The binder covers a broad β-sheet face of a curlin-associated protein from Alphaproteobacteria, a surface where valines and isoleucines alternate with glycines that leave shallow hollows. All structures and changes in binding described here are predicted, not measured.

Target sequence: MKRILLATVAVAMFAGLGTANAGNKVVVDQWGTNNGAAAVQQGYHNKIVVKQRGRDNFGRGWQTGYRNKVLIEQAGARNSAMTEQRGDDNLAVTGQQGRNLTANTYQSGYGNIAGTAQIGNGSRATTDQVGVNNTSGIIQVGNGQDAHVVQSGNGNISVVIQGGF

Starting binder: MKEIMIVFTKDGFVEKSGEDAKKQEVRSKGFNSPEDIYEVQKKGYDEFMKRFKKFLTEEQVELVRDVFSSILERLEEKIKKQ

This is the structural model for those sequences.
Amino acid sequence: MKRILLATVAVAMFAGLGTANAGNKVVVDQWGTNNGAAAVQQGYHNKIVVKQRGRDNFGRGWQTGYRNKVLIEQAGARNSAMTEQRGDDNLAVTGQQGRNLTANTYQSGYGNIAGTAQIGNGSRATTDQVGVNNTSGIIQVGNGQDAHVVQSGNGNISVVIQGGF
Amino acid sequence: MKEIMIVFTKDGFVEKSGEDAKKQEVRSKGFNSPEDIYEVQKKGYDEFMKRFKKFLTEEQVELVRDVFSSILERLEEKIKKQ
Repeated sequence: MKRILLATVAVAMFAGLGTANAGNKVVVDQWGTNNGAAAVQQGYHNKIVVKQRGRDNFGRGWQTGYRNKVLIEQAGARNSAMTEQRGDDNLAVTGQQGRNLTANTYQSGYGNIAGTAQIGNGSRATTDQVGVNNTSGIIQVGNGQDAHVVQSGNGNISVVIQGGF
Repeated sequence: MKEIMIVFTKDGFVEKSGEDAKKQEVRSKGFNSPEDIYEVQKKGYDEFMKRFKKFLTEEQVELVRDVFSSILERLEEKIKKQ
């Protein structure tokens, strides 16, 4: 018999020290047990959305700059998503479904796009983008996958698909 | 299906299997237009669905679709701004 606890987990949210009307937005939607979310926004018109279902998931967005966007969606248990954006117009989207999944995204510069989708158990994805208009997609399915995308410069492209059943 | 890794870049794609598919550091270089970037991202997404959709639940498929929809929508915005 499975028991589902609908408990409100304390959310640590840190607004930047700028004006309260800087147009920054945080949305945290948590369902389940012991999920944690953290958001730090320094600048203007940044957005962080963290959606968590399950237990012991942790999602963090840290933004410095202008019009940066973080979307994190986690389902399952003990999944970790940490995204840091420095600069302008950066987009990071992370989706995790399963257990013990780790996604780390770092973007520095202008207009960088990172997407990470993880399904399964124990996989790790790391994205490191420095520059302008670099775009990366990572899809991992199965167990124990490990991907590290490094992009430096302008207009770089990658899509990494890892799978095993 | 055994472990498989597919990496798409501006020059096409490379596929690895077995232990070589489990861990990979991917570095990319070059300048590409937003249209070129969109095409590569779409090809990667389509190839994923072609190979893996049959092994996934609808919810799992939707997760991947949502992530890549976000990428493609942002790229569409960039294309329109040119």

The binder's first strand pairs with the target's Val159 to Gly163, and its third strand with the target's Asp146 to Val150. Two helices lie across the sheet, over target residues including Val93, Ile113, Ile139 and Ile157. Mutations are always in the binder, and the starting design is the first lead.

## Trial 1: Lys29Ser

Lys29, in a loop, hydrogen-bonds through its backbone to the target's Asn156. With serine here, the binder is predicted to match the current lead. The bond survives, as it needs no particular side chain, and the lead is unchanged.

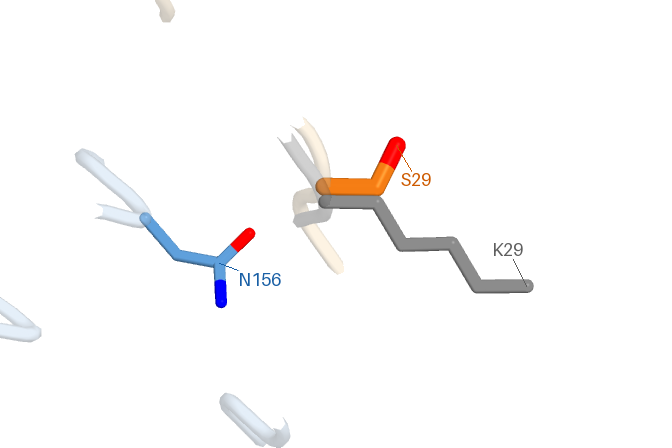
Lys29Ser beside target Asn156, with the old side chain gray, the new one orange and target residues blue. Dashes in these pictures mark polar contacts in a single prediction; the description keeps to bonds found in a majority of the models.

## Trial 2: Gln41Val

Gln41, on the first helix, rests against target Thr135 and Val159 and hydrogen-bonds to the backbone of Ser158. Carrying valine, the binder is predicted to attach more firmly, and this becomes the current lead. Valine only grazes target Thr135, Ile157 and Val159, so added contact is not the explanation. Perhaps a small nonpolar group lets the helix settle without burying an amide.

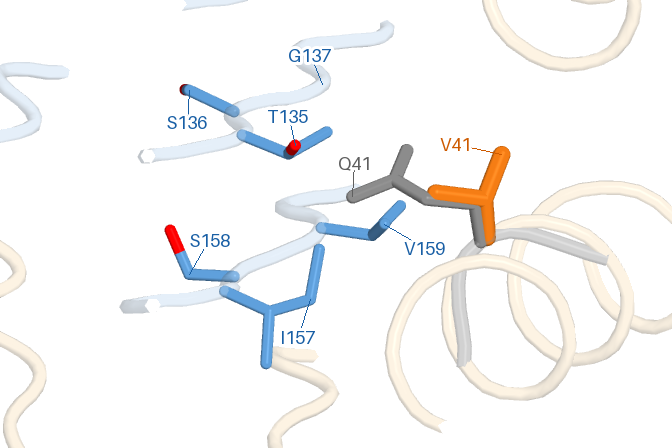
Gln41Val among target Thr135, Ile157, Ser158 and Val159.

## Trial 3: Phe8Met + Lys23Met + Asn32Ile + Val41Trp

Phe8 lies against target Val159 and Ile161, Lys23 touches Asp146, Asn32 hydrogen-bonds to Gly155, and Val41 sits lightly over the sheet. Together the mutations impair predicted binding and are dropped.

Met23 reaches target His148 and Val150, but Met8 retains only its backbone pairing and Ile32 loses the bonds to Gly155. Trp41 spreads over target Gly137 and Val159, which the binder's Phe68 no longer touches. The indole may crowd that neighbor out, though no single mutation can be blamed.

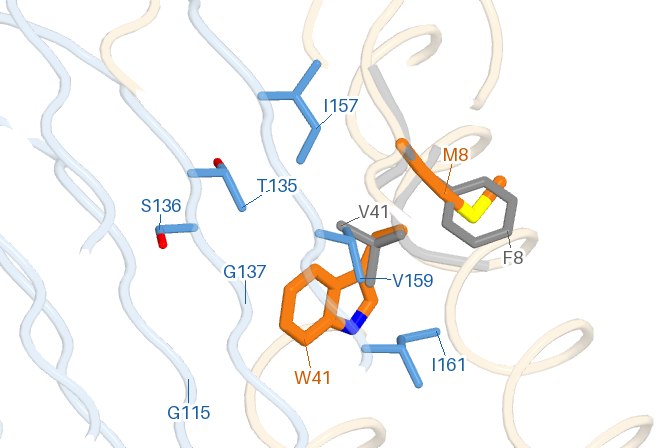
Val41Trp and Phe8Met with target Thr135, Gly137, Val159 and Ile161.

## Trial 4: Ile6Leu + Ser28Thr + Ile37Gln + Gln60Glu

Ile6 pairs with the backbone of target Ile161, Ser28 skims the region around Asn156, Ile37 covers Thr135, Gly155 and Ile157, and Gln60 touches Ile119. Modelled with the target, this variant appears to bind more strongly, and all four mutations enter the current lead.

Leu6 adds side-chain contact with target Ile161. Gln37 still touches Ile157 while hydrogen-bonding to Thr135 and the backbones of Asn133 and Gly155. Thr28 and Glu60 behave much like their predecessors. An amide plausibly suits this polar rim of the sheet, but the gain belongs to the set.

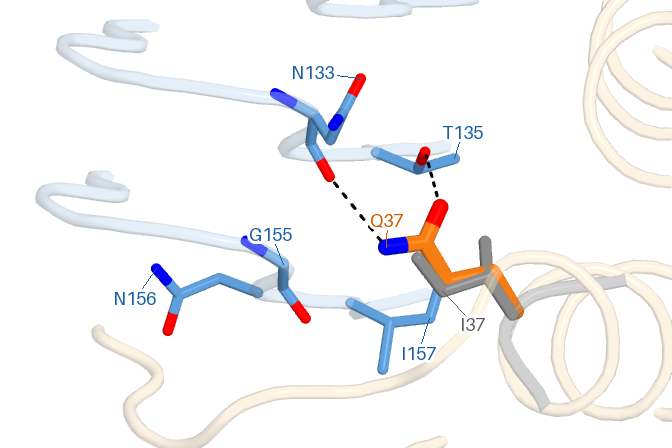
Ile37Gln with target Asn133, Thr135, Gly155 and Ile157.

## Trial 5: Lys2Glu

Lys2, at the binder's N-terminus, only brushes target Gly163 and Gly164. The glutamate variant brings no predicted gain or loss and is set aside. It stays just as detached, so the reversed charge probably faces solvent.

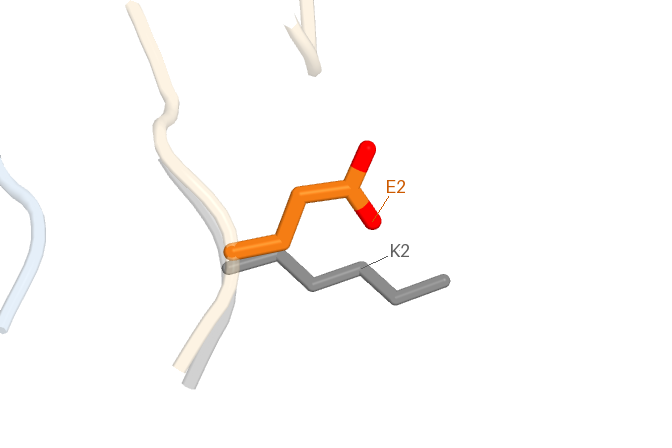
Lys2Glu, with no target residue near enough to be drawn.

## Trial 6: Asp66Lys

Asp66, on the second helix, sits near a like charge, the target's Glu73. With lysine, the binder is expected only to equal the current lead, which stays. A salt bridge to Glu73 forms, while the binder's Glu59 loses its hydrogen bond to target Gln97. These may cancel, or an exposed ion pair may simply be worth little.

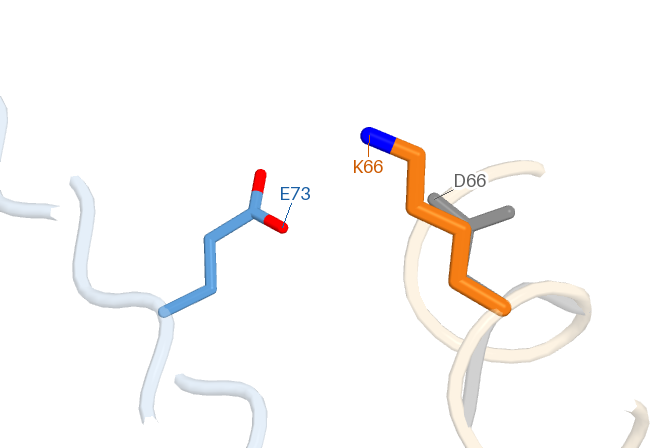
Asp66Lys beside target Glu73.

## Trial 7: Glu60Ala

Glu60, early in the second helix, leans on target Ile119. Carrying alanine, the binder should attach about as firmly in the model, and the lead stands. Ala60 still touches Ile119 and adds a backbone hydrogen bond to target Gln97, while the binder's Glu59 loses its own. The carboxylate seems dispensable.

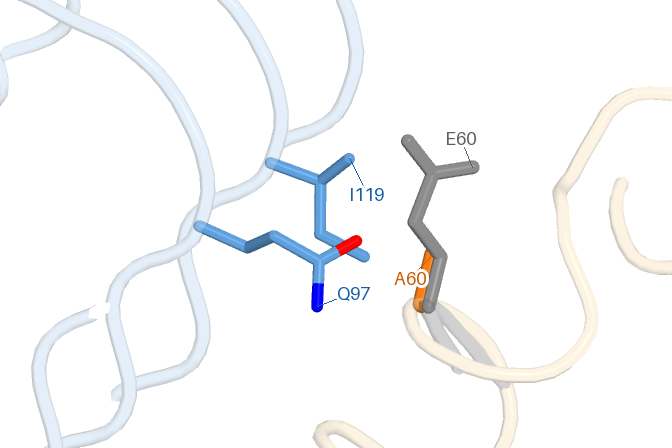
Glu60Ala with target Gln97 and Ile119.

## Trial 8: Gln24His

Gln24, in the third strand, pairs with the backbone of target Asp146 and His148. Histidine does not move predicted binding and is not adopted. The same pairing persists, suggesting that the main chain does the work.

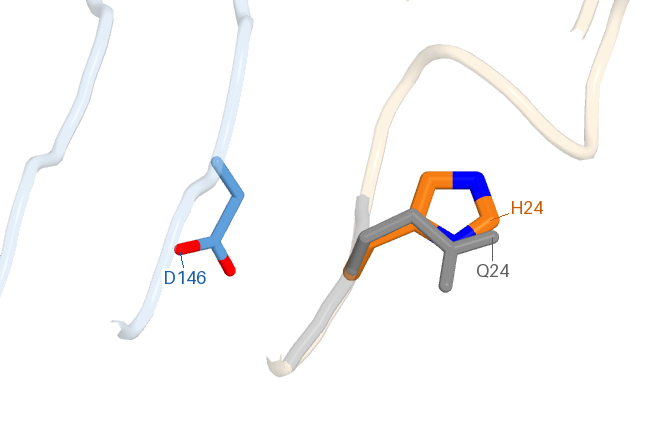
Gln24His near target Asp146.

## Trial 9: Lys23Arg

Lys23 lies against the target's Asp146. The modelled arginine variant seems no different as a binder, so lysine remains. Arginine offers the same charge and a similar reach, and makes the same contact.

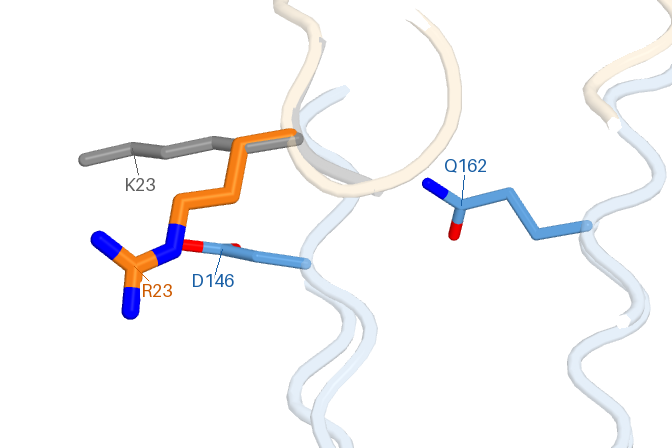
Lys23Arg with target Asp146 and Gln162.

## Trial 10: Ala21Met + Asn32Asp + Glu60Val + Leu63Arg

Ala21 hydrogen-bonds through its backbone to target Gln162, Asn32 bonds to Gly155 and touches Ile157, Glu60 meets Ile119, and Leu63 covers Gly95 and Gln96. This variant is predicted to bind far worse and is discarded.

Val60 keeps its contact and Arg63 gains a salt bridge to target Glu73. However, Met21 and Asp32 lose their predecessors' hydrogen bonds, and the binder's Lys22 comes unpaired from target Asn143 and Asp146. Loosened loops are a likely cause, though the individual effects cannot be separated.

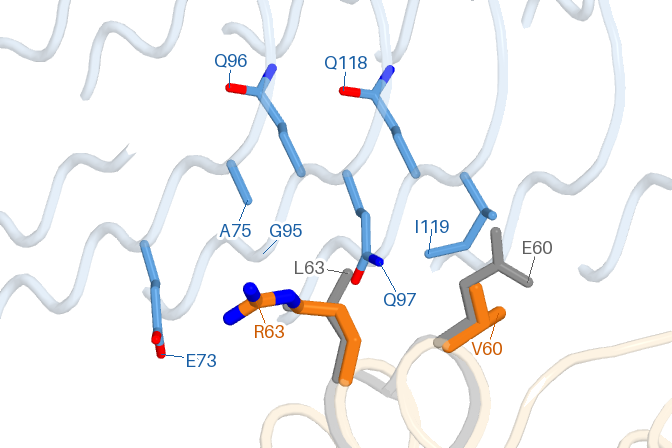
Leu63Arg and Glu60Val with target Glu73, Gly95, Gln96 and Ile119.

## Trial 11: Glu3Gly

Glu3, just before the first strand, hydrogen-bonds to target Gln145. With glycine, the binder is predicted to draw level with the current lead without replacing it. The bond disappears, as does one from the binder's Lys22 to target Asn143, so these peripheral links appear to contribute little.

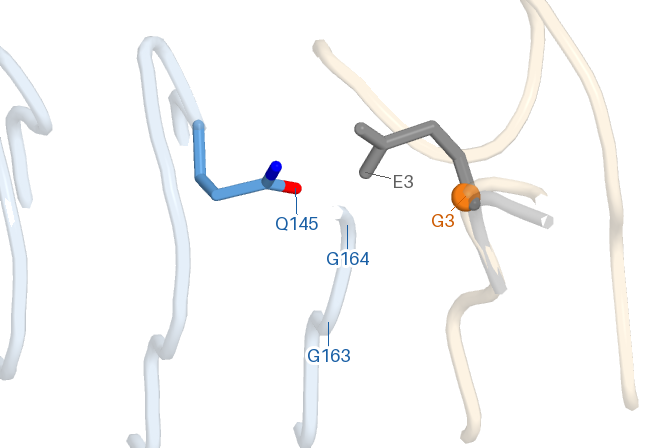
Glu3Gly with target Gln145, Gly163 and Gly164.

## Trial 12: Val41Arg

Val41 makes light contact with target Thr135, Ile157 and Val159. Carrying arginine, the binder is predicted to attach far less firmly, and valine stays.

Arg41 hydrogen-bonds to target Thr135 and the backbone of Ser136, but probably at the cost of burying a bulky charge. Elsewhere, the binder's Val7 leaves target Val160 and its Lys22 unpairs from Asp146, hinting that the binder shifts. Given the glutamine and tryptophan variants too, this site seems to favor something small and nonpolar.

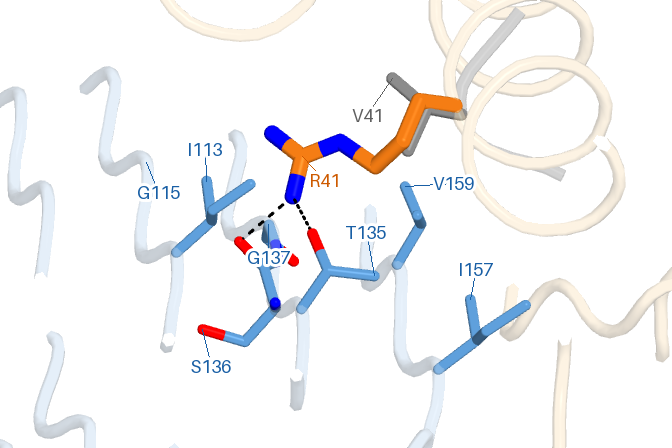
Val41Arg among target Thr135, Ser136, Ile157 and Val159.

## Trial 13: Met5Ala

Met5, in the first strand, lies across target Val160 and Gln162. Alanine improves predicted binding and joins the current lead. It hardly reaches the target, but the binder's Gln24 now contacts Gln162 and its Thr28 hydrogen-bonds to Asn156. The binder's Glu25 and Gly30 lose contacts in exchange. Removing bulk may let the third strand seat better.

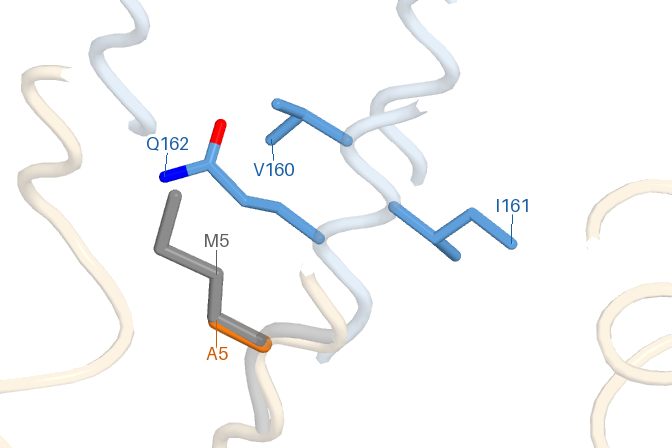
Met5Ala with target Val160, Ile161 and Gln162.

## Trial 14: Gly30Met

Gly30 sits in a loop, just skirting target Asn154 to Asn156. In the model, the methionine variant looks a weaker binder, and it is rejected. It gains a backbone hydrogen bond to Asn156, so the contacts do not explain the decline. The loop may need a conformation that glycine adopts more easily.

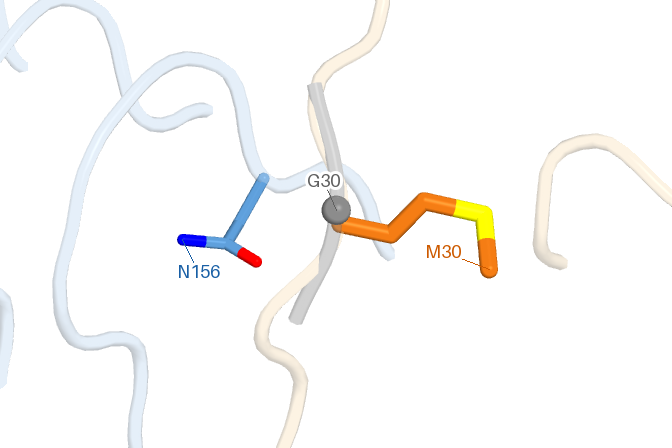
Gly30Met beside target Asn156.

## Trial 15: Ser70His

Ser70, on the second helix, touches target Val93. Histidine gives neither gain nor loss in predicted binding, leaving the lead as it is. The ring also reaches target Leu71, but burying a polar group may offset that extra contact.

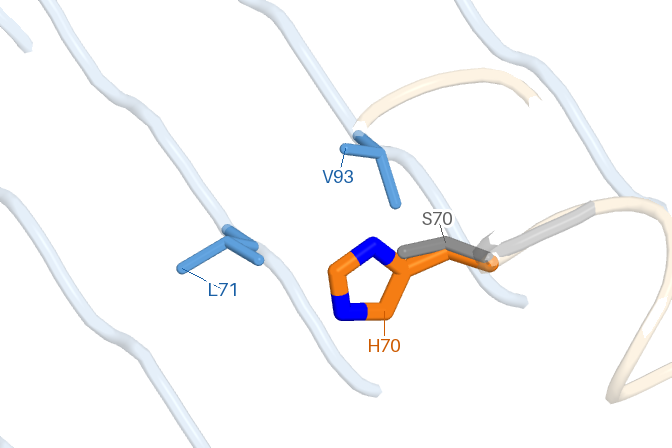
Ser70His with target Leu71 and Val93.

## Trial 16: Lys29Asn

Lys29 still hydrogen-bonds through its backbone to target Asn156. With asparagine, the binder is expected to bind as well as the current lead, which is retained. The bond holds, as with serine, again suggesting that this side chain matters little.

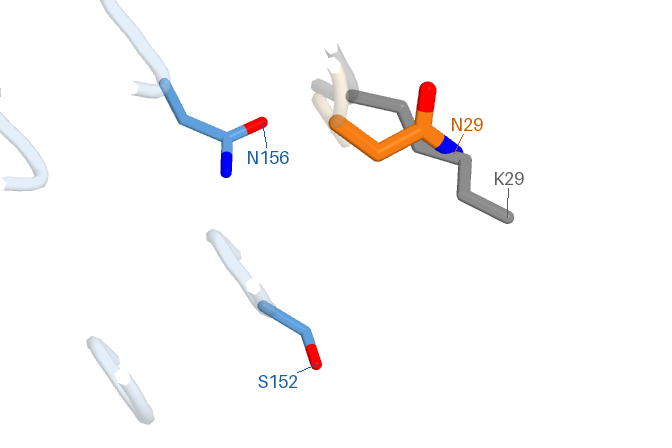
Lys29Asn with target Ser152 and Asn156.

## Trial 17: Ala5Tyr + Thr28Ser + Lys29Asn + Val64Ile

Ala5 is near target Gln162, Thr28 pairs with Val150 and bonds to Asn156, Lys29 also bonds to Asn156, and Val64 touches Ile139. Carrying all four, the binder is predicted to attach less firmly, and the set is dropped.

Ile64 extends to target Ala117 and Ile119. Tyr5 covers Val160 and Gln162, the binder's Gln24 loses its contact with Gln162, and Ser28 and Asn29 lose their hydrogen bonds. Lys29Asn was neutral alone, so suspicion falls on the others. Renewed bulk at position 5 would fit the alanine result, but is not isolated here.

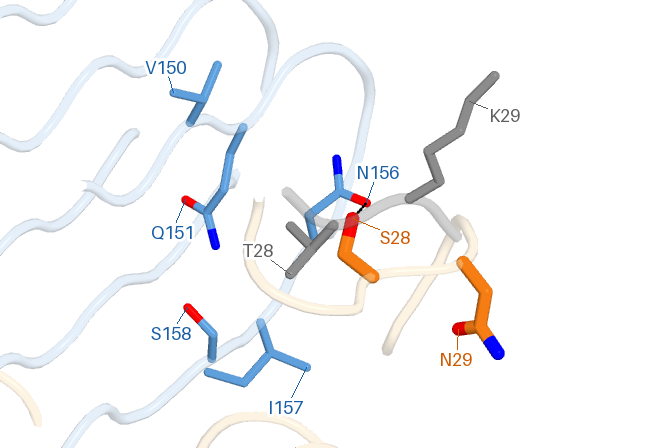
Thr28Ser and Lys29Asn with target Val150, Gln151 and Asn156.

## Trial 18: Glu3Pro

Glu3 hydrogen-bonds to target Gln145 in the current lead. Proline leaves predicted binding about the same and is not kept. It gives up that bond and only brushes target Gly163 and Gly164. Since both glycine and proline are tolerated, this position seems undemanding.

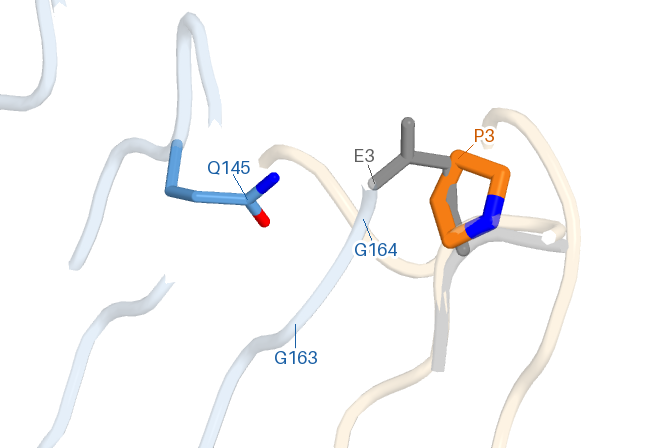
Glu3Pro with target Gln145, Gly163 and Gly164.

## The resulting design

The best design is the lead from trial 13, carrying Met5Ala + Ile6Leu + Ser28Thr + Ile37Gln + Gln41Val + Gln60Glu. It is predicted to bind far better than the start, with a confidently modelled interface.

Final binder: MKEIALVFTKDGFVEKSGEDAKKQEVRTKGFNSPEDQYEVVKKGYDEFMKRFKKFLTEEEVELVRDVFSSILERLEEKIKKQ

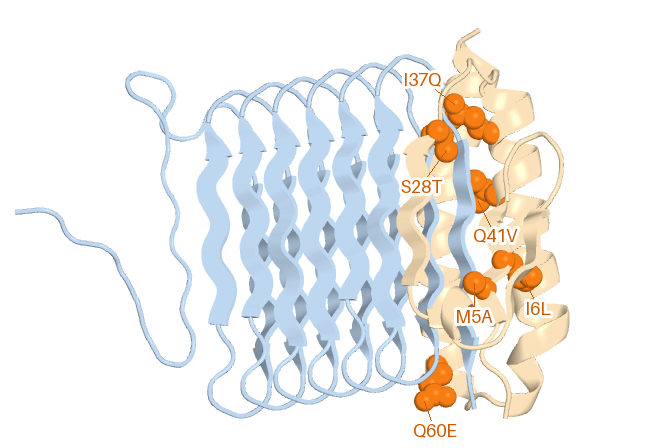
The whole final complex, with the target pale blue, the binder pale orange and side chains that differ from the start as orange spheres.

## What this target wants

The predictions favor a binder that pairs with the target's backbone and covers its sheet with nonpolar side chains. Binder positions 4, 6 and 8 pair along target Val159 to Gly163, and positions 22, 24, 26 and 28 along Asp146 to Val150. The binder's Leu6, Phe8, Phe48 and Phe52 surround target Ile161, while its Leu63, Val64, Val67, Phe68, Ile71 and Leu75 cover the area from Val93 and Gly95 to Ile113 and Ile139. Most of these were never varied, so their importance is inferred from contacts.

The clearest preferences are for small side chains, valine at binder position 41 and alanine at 5, and for glycine over methionine at 30. At the polar rim around target Asn133 and Gly155, amides at binder positions 32 and 37 appear well suited, though these were changed only in combinations. Binder positions 2, 3, 23, 24, 29, 60, 66 and 70 tolerate the single substitutions tried, without predicted benefit.

The models argue against bulk or charge at position 41, and against changes that loosen the strand pairing or the loop at Asn32. An extra salt bridge or hydrogen bond does not by itself improve predicted binding.